# Nanobody mutations against a Bifidobacterium serine-threonine protein kinase

The target is a serine-threonine protein kinase from Bifidobacterium.

Target sequence, possibly a single domain: MFTGADDDVTIRVWGANNVNADTPSSALDAYCAKHDVSYRSLGENSFVATWEESGTIVYVRELVSDGVVRAVWIECPSSASDRGNAIVEQVVPTFKALG

Starting nanobody, numbered sequentially rather than by an antibody scheme: QVQLQESGGGLVQAGGSLRLSCAASGFTISSYVMGWYRQAPGKEREFVAAIAGDGLTNYADSVKGRFTISRDNAKNTVYLQMNSLKPEDTAVYYCAAARYMIPGRPSYWGQGTQVTVSS

Predicted structure:
Amino acid sequence: MFTGADDDVTIRVWGANNVNADTPSSALDAYCAKHDVSYRSLGENSFVATWEESGTIVYVRELVSDGVVRAVWIECPSSASDRGNAIVEQVVPTFKALG
Amino acid sequence: QVQLQESGGGLVQAGGSLRLSCAASGFTISSYVMGWYRQAPGKEREFVAAIAGDGLTNYADSVKGRFTISRDNAKNTVYLQMNSLKPEDTAVYYCAAARYMIPGRPSYWGQGTQVTVSS
């Protein structure tokens, strides 16, 4: 797991073997079962979920394949959403457009 | 200065099709979650469809299978292909741009284009 922080923004990046045989849909459902997900998008090989809980906004994106899961998790206080957005905007172009 | 300019609205018979366009200036659409919302008279503005810079899409249940959102990054333009239109699709359709962390709260809105579906 890789973590980075800029004052009040946390970034976590990881990769793992897909030992549970998740699809993008099943992996997204697991987040929805644990969190009050306010926005979600689902693609063939990936998903995005966002939520806000206890004053913290979370953005998570996963690339889910038969063998490997790769993920980025960005979180910040709701008061720092502009800085969180700036980081997500830098990440999205480099994390592979699937369309 | 940021602008979103919708076009393509009009009057169409039920079962027909329309394609809406939204040309963006002052920012790059690939850096935003681009979306379409609509508002019928006397109702709240409601979500229709969104597309993120990576191509992931999200649709309201009422339009799934009938509407398709797409983008052309070279033209900085987002489209909404609306098929199998119903009278209940009658509304002003707004293009919107939102930040990835808060995709449900758009930062920029277009002026809207009227879509009217007659029986």

All structures and binding effects here are computed, and would need experiments to confirm them.

## Alanine 52 to glycine, asparagine 58 to serine and tyrosine 100 to glutamate

In the nanobody's CDR2 loop, Ala52 has no stable target contact, while Asn58 hydrogen-bonds to the backbone of target Arg40. In CDR3, Tyr100 lies against target Val88, Glu89 and Val92, and its backbone hydrogen-bonds to Asn85.

Predicted affinity increases, and all three mutations are carried forward. Gly52 still makes no lasting contact, and Glu100 keeps the backbone bond but loses the ring's packing. Ser58 retains its hydrogen bond and settles against target Tyr39 and Ser41, while nanobody Ala50 also reaches Tyr39. Smaller side chains may let CDR2 sit closer, but no single mutation can be credited.

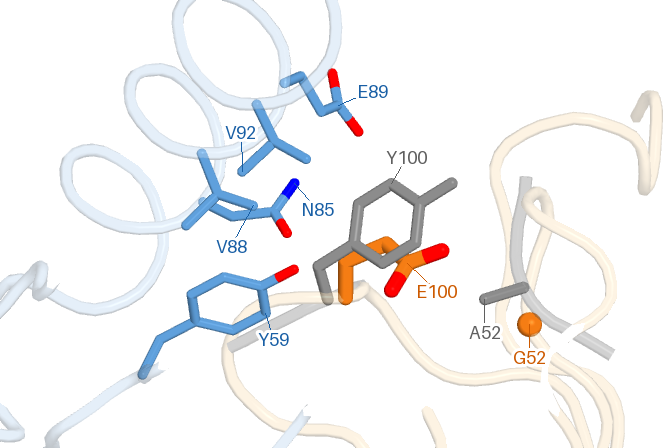
Tyrosine 100 to glutamate and alanine 52 to glycine, with old side chains gray, new ones orange, and target Tyr59, Asn85, Val88, Glu89 and Val92 blue. Each close-up shows one of several predicted models, with close polar atoms joined by dashes; the text follows the consensus of the predictions, so the two can differ.

## Serine 58 to leucine

Nanobody Ser58 sits against the target strand running from Tyr39 to Ser41. With leucine there, the variant is predicted to bind far worse than the best design so far. No reliable binding arrangement emerges. Leucine cannot supply a side-chain hydrogen bond as serine and asparagine can, and it may crowd the strand.

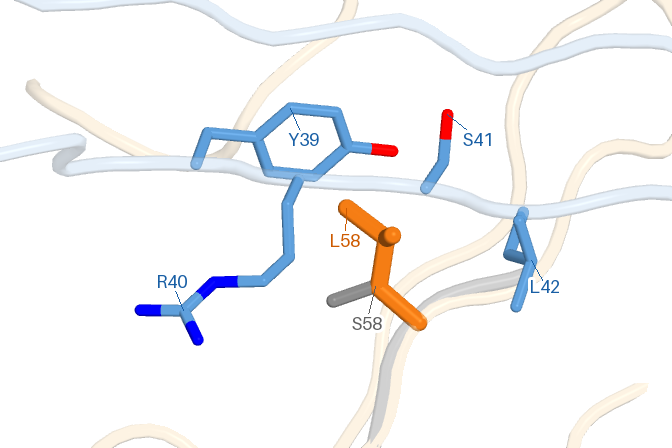
Serine 58 to leucine, overlaid on the earlier design's pose, with target Tyr39, Arg40, Ser41 and Leu42.

## Methionine 101 to isoleucine

Met101 of CDR3 nestles between target strand residues Ile57, Tyr59 and Ile74 and helix residues Gly84, Asn85 and Val88. The mutation is predicted to be neutral, and methionine stays. Isoleucine preserves a backbone hydrogen bond to target Asn85 and most of the packing, exchanging Ile74 for Ser81. This largely hydrophobic pocket apparently accepts another nonpolar side chain of similar size.

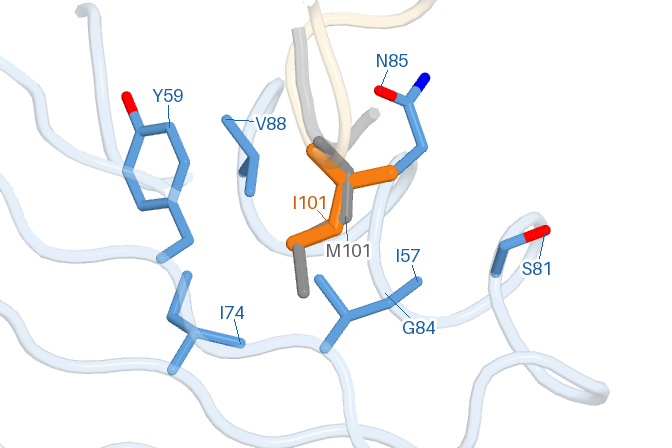
Methionine 101 to isoleucine among target Ile57, Tyr59, Ile74, Ser81, Asn85 and Val88.

## Arginine 99 to serine

Arg99 of CDR3 rests on target Asn85 and forms a salt bridge with Glu89. The calculation strongly disfavors serine. The variant cannot be placed on the target with confidence, plausibly because a short, neutral side chain cannot replace the charge pairing with the helix.

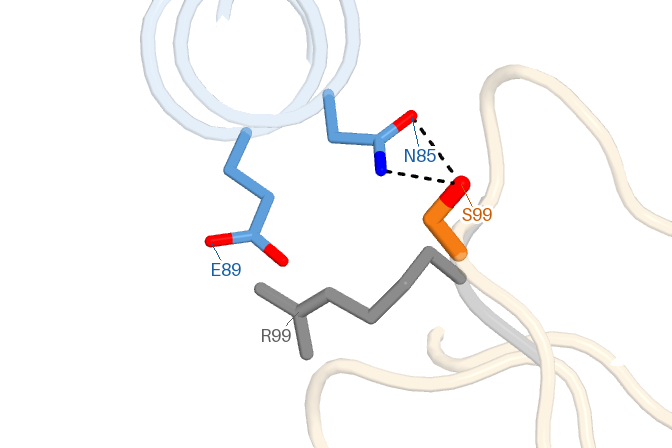
Arginine 99 to serine beside target Asn85 and Glu89.

## Threonine 57 to glutamate

Thr57 of CDR2 makes a backbone-to-backbone hydrogen bond with target Leu42. Predicted affinity is about the same with glutamate, which is not adopted. The bond persists, although nanobody Ala50 loses contact with target Tyr39. An interaction between main chains probably depends little on the side chain.

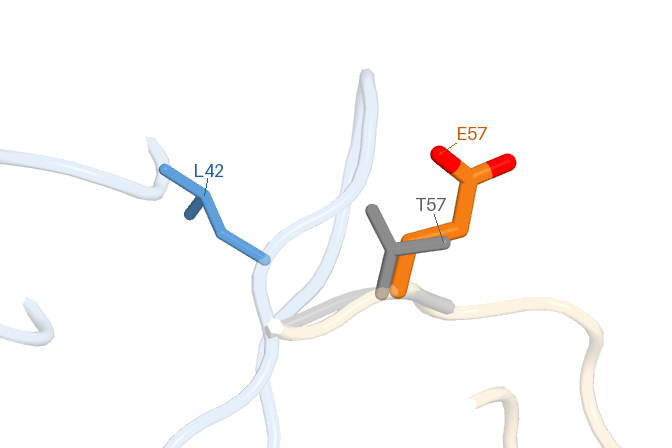
Threonine 57 to glutamate next to target Leu42.

## Serine 31 to asparagine

Ser31 of CDR1 only grazes target Glu89. By the score, the asparagine variant is level with the best design so far, and serine remains. Asparagine makes the same marginal contact, suggesting that this position lies at the rim of the interface.

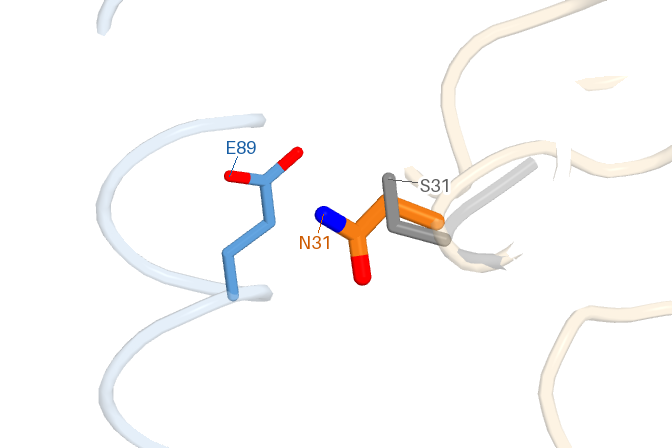
Serine 31 to asparagine near target Glu89.

## Threonine 57 to phenylalanine

An aromatic residue replaces nanobody Thr57, the backbone partner of target Leu42. The calculation has no real preference, so threonine is retained. Phenylalanine keeps the backbone bond and adds no packing. Tolerance of both a charge and a ring suggests that the main chain does the work here.

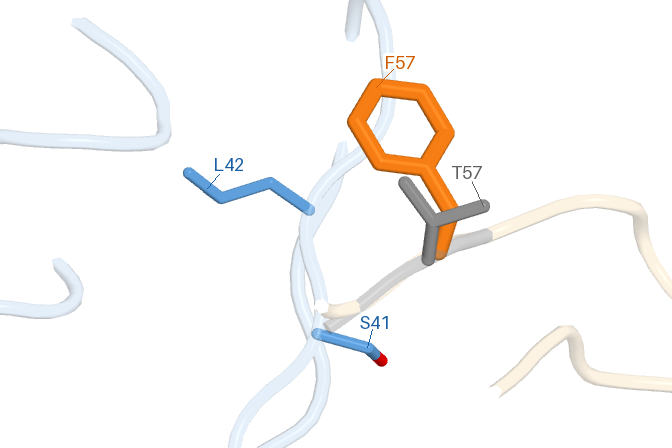
Threonine 57 to phenylalanine with target Ser41 and Leu42.

## Isoleucine 102 to threonine

Ile102 of CDR3 leans against target Ile57 and Ser81. Threonine is predicted to be highly beneficial and joins the best design so far.

Thr102 trades that packing for a hydrogen bond to target Asn85. Nearby, nanobody Arg99 gains a salt bridge to target Asp82, and nanobody Met101 reaches target Cys76. Threonine is branched like isoleucine but carries a hydroxyl, whose pairing with the asparagine amide may seat the whole loop more snugly.

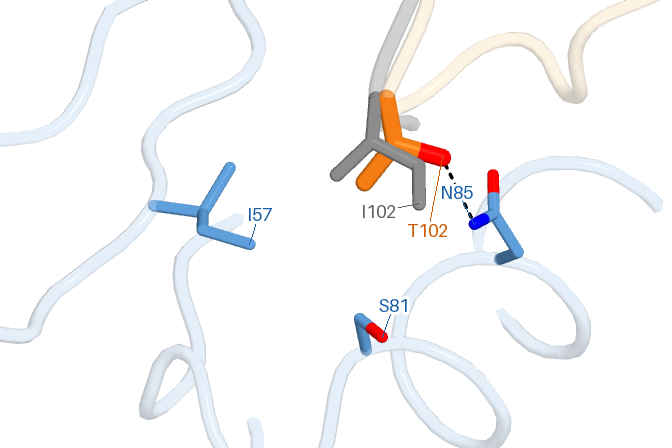
Isoleucine 102 to threonine with target Ile57, Ser81 and Asn85.

## Arginine 99 to aspartate

Nanobody Arg99 now pairs with both Asp82 and Glu89 of the target while lying across Asn85. With aspartate, predicted affinity decreases sharply, and the modelled complex is too uncertain to read. A negative charge between these acidic residues would be expected to turn attraction into repulsion.

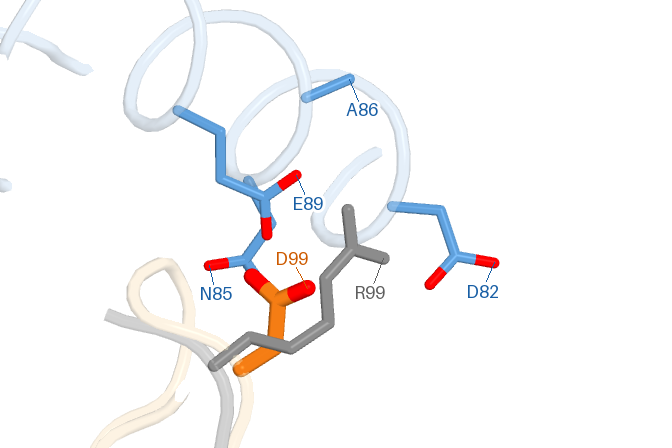
Arginine 99 to aspartate, overlaid on the earlier design's pose, with target Asp82, Asn85, Ala86 and Glu89.

## Threonine 102 to valine

Nanobody Thr102 hydrogen-bonds to target Asn85, and valine swaps its hydroxyl for a methyl group. The variant is far inferior by the score. Val102 touches target Ile57 instead, and the contacts from nanobody Arg99 to target Asp82 and from nanobody Met101 to target Cys76 disappear. Because valine and threonine are nearly the same shape, threonine's advantage over isoleucine probably comes from the hydroxyl rather than from smaller size.

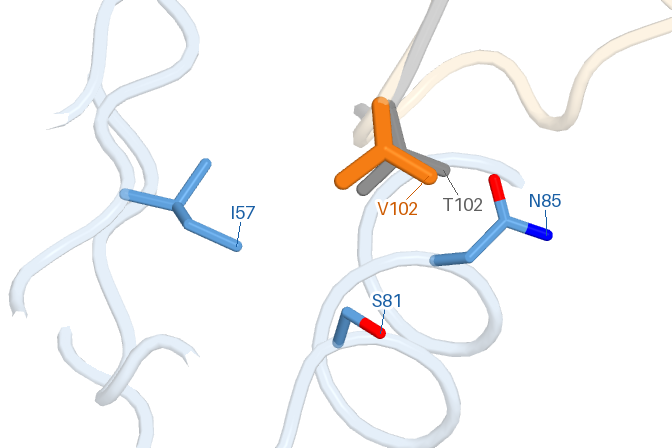
Threonine 102 to valine with target Ile57, Ser81 and Asn85.

## Methionine 101 to aspartate

Nanobody Met101 fills the pocket between the target's sheet and helix, with contacts now extending to Glu75 and Cys76. Aspartate is predicted to be severely deleterious, and no dependable pose is found. Unlike isoleucine, it would bury a charge among nonpolar residues, which is likely to be costly.

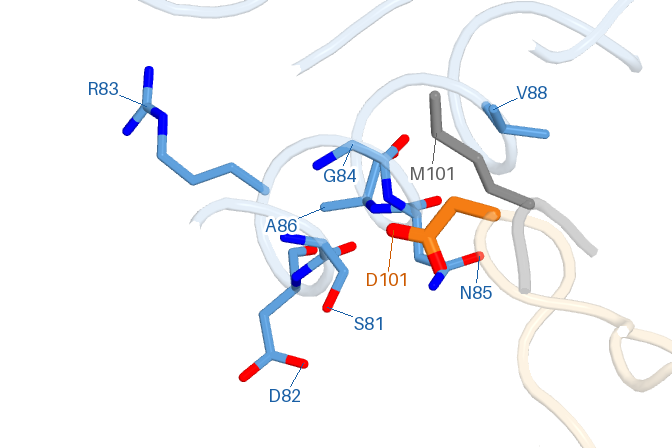
Methionine 101 to aspartate, overlaid on the earlier design's pose, with target Ser81 through Ala86 and Val88.

## Glutamate 100 to phenylalanine

In the best design so far, nanobody Glu100 has a salt bridge to target Arg61 as well as its backbone bond to Asn85. The phenylalanine variant is predicted to bind worse.

The backbone bond survives, the ring lies on target Val88 and Glu89, and nanobody Met101 picks up target Val58. However, the salt bridge is gone, as is the contact of nanobody Ala50 with target Tyr39. The added packing seems not to repay these losses.

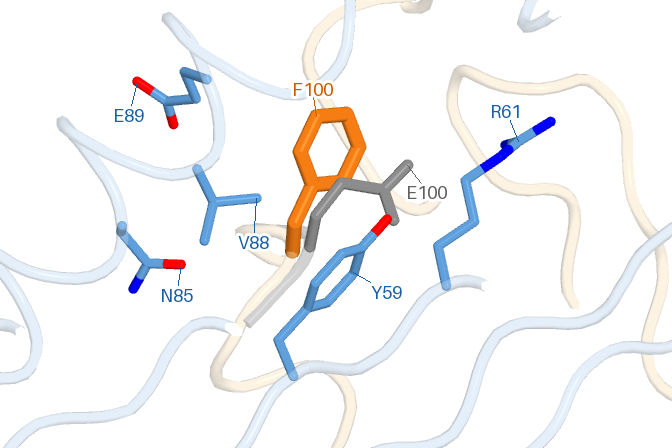
Glutamate 100 to phenylalanine with target Tyr59, Arg61, Asn85, Val88 and Glu89.

## Arginine 99 to serine

This mutation recurs in the design containing Thr102, where nanobody Arg99 spans target Asp82 and Glu89. Predicted affinity decreases steeply. This time the complex can be interpreted: Ser99 still touches target Asn85, and nanobody Leu56 gains contact with target Gly43, but the salt bridges at position 99 vanish. Charge pairing therefore looks like arginine's main contribution.

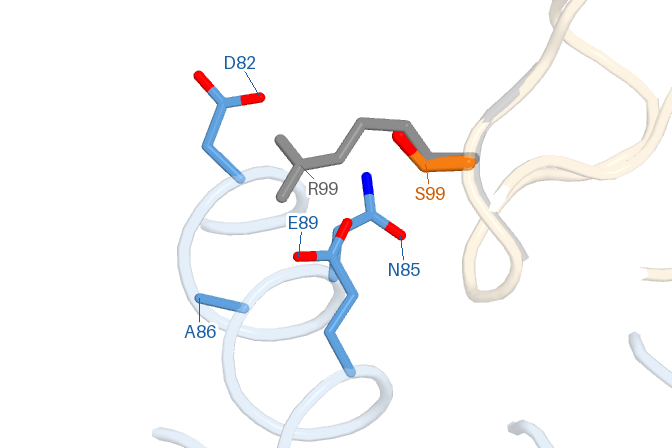
Arginine 99 to serine with target Asp82, Asn85, Ala86 and Glu89.

## Serine 58 to histidine, glutamate 100 to asparagine and methionine 101 to tyrosine

On the nanobody, Ser58 bonds to the backbone of target Arg40, Glu100 pairs with target Arg61, and Met101 occupies the hydrophobic pocket. The combination is heavily disfavored by the calculation, which yields no trustworthy placement. Histidine may crowd the strand, tyrosine may overfill the pocket, and asparagine removes a charge, but their effects cannot be separated.

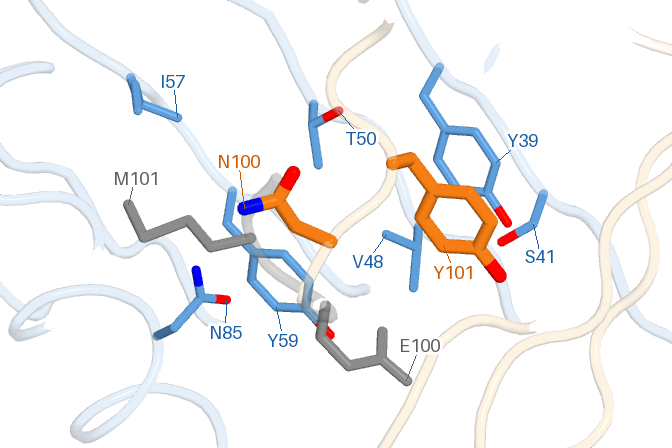
Methionine 101 to tyrosine and glutamate 100 to asparagine, overlaid on the earlier design's pose, with target residues including Tyr39, Ile57, Tyr59 and Asn85.

## Threonine 57 to glutamine, glutamate 100 to phenylalanine and threonine 102 to tyrosine

Nanobody Thr57, Glu100 and Thr102 engage target Leu42, Arg61 and Asn85, respectively. This variant is predicted to bind much worse, and its position on the target is uncertain. Phenylalanine at 100 is already disfavored alone, and tyrosine at 102 probably cannot put its hydroxyl where threonine does. Position 57 tolerates other residues, although glutamine is untested by itself.

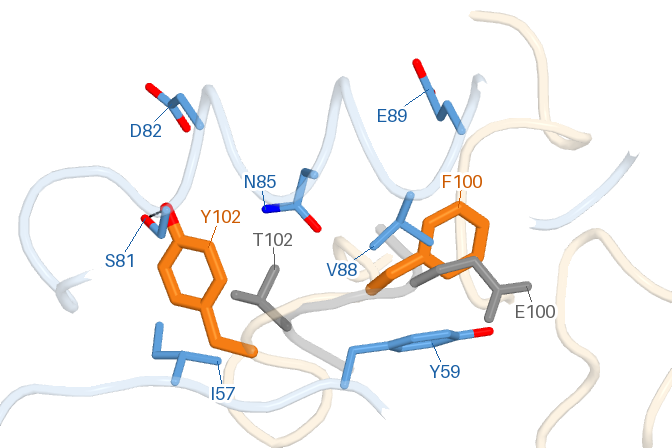
Glutamate 100 to phenylalanine and threonine 102 to tyrosine, with target residues including Ile57, Ser81, Asn85 and Val88.

## Aspartate 54 to glycine

Asp54 of CDR2 forms a salt bridge with target Arg61 and touches Lys96. The glycine variant is superior by the score and becomes the best design so far.

Gly54 merely brushes target Arg61, while nanobody Glu100 gains packing against target Val88. These contacts do not readily explain the gain. Glycine may ease the turn of the loop or avoid the cost of stripping water from a carboxylate.

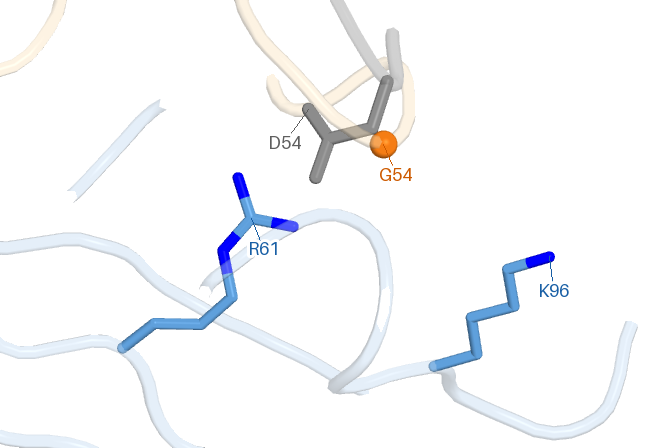
Aspartate 54 to glycine with target Arg61 and Lys96.

## Serine 31 to tryptophan, glycine 53 to asparagine and threonine 102 to lysine

In the nanobody, Ser31 skims target Glu89, the Gly53 backbone hydrogen-bonds to target Arg61, and Thr102 bonds to target Asn85. Together the mutations are predicted to be strongly deleterious, and none is kept.

Trp31 lies against target Glu89 and Pro93, but Asn53 hardly reaches Arg61, and Lys102 rests on target Ile57 and Ser81 without the Asn85 bond. Nanobody Leu56, Arg99 and Met101 lose target Ser46, Asp82 and Cys76, respectively. The CDR3 losses echo those with valine at 102, which makes lysine a suspect, though the other mutations may contribute.

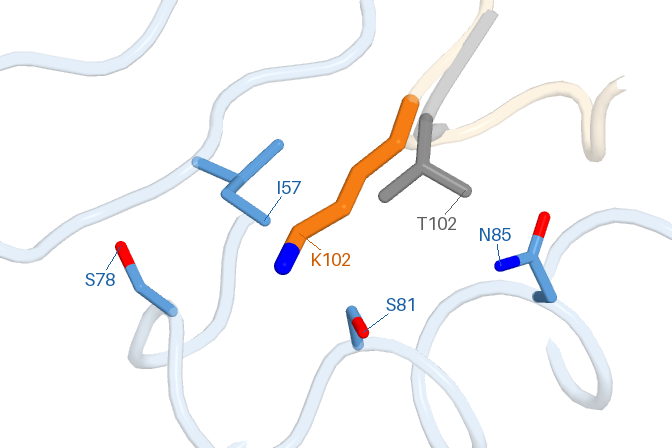
Threonine 102 to lysine with target Ile57, Ser78, Ser81 and Asn85.

## The resulting design and what the predictions favor

The best design overall is: QVQLQESGGGLVQAGGSLRLSCAASGFTISSYVMGWYRQAPGKEREFVAAIGGGGLTSYADSVKGRFTISRDNAKNTVYLQMNSLKPEDTAVYYCAAAREMTPGRPSYWGQGTQVTVSS

It carries alanine 52 to glycine, aspartate 54 to glycine, asparagine 58 to serine, tyrosine 100 to glutamate and isoleucine 102 to threonine. It is predicted to bind far better than the starting nanobody, with a confidently modelled interface.

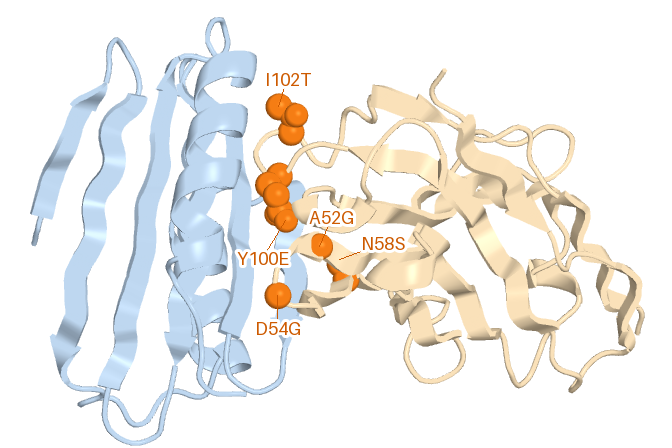
The whole final complex, with the target pale blue, the nanobody pale orange and side chains that differ from the start as orange spheres.

The predictions favor a CDR3 gathered around target Asn85. The binder does best with arginine at 99 to pair with target Asp82 and Glu89, methionine or isoleucine at 101 to fill the pocket, and the threonine hydroxyl at 102 to bond with Asn85. Glutamate is preferred to phenylalanine at 100, although in the final complex it lies against target Tyr59 and Val88 without its earlier salt bridge. Nanobody Pro103 touches target Tyr39 and nanobody Arg105 pairs with target Glu52, but neither is tested by mutation.

In CDR2, the predictions favor a close fit along the target strand from Tyr39 to Leu42, with a small hydrogen-bonding residue at binder position 58 and backbone pairing at 57, where the side chain can vary. Glycine is preferred to aspartate at 54. The final model also retains nanobody Leu56 against the sheet and the Gly53 backbone bond to target Arg61.

The calculations argue against removing the positive charge at binder position 99, burying an acid at 101, losing the hydroxyl at 102, or placing a bulky nonpolar side chain at 58.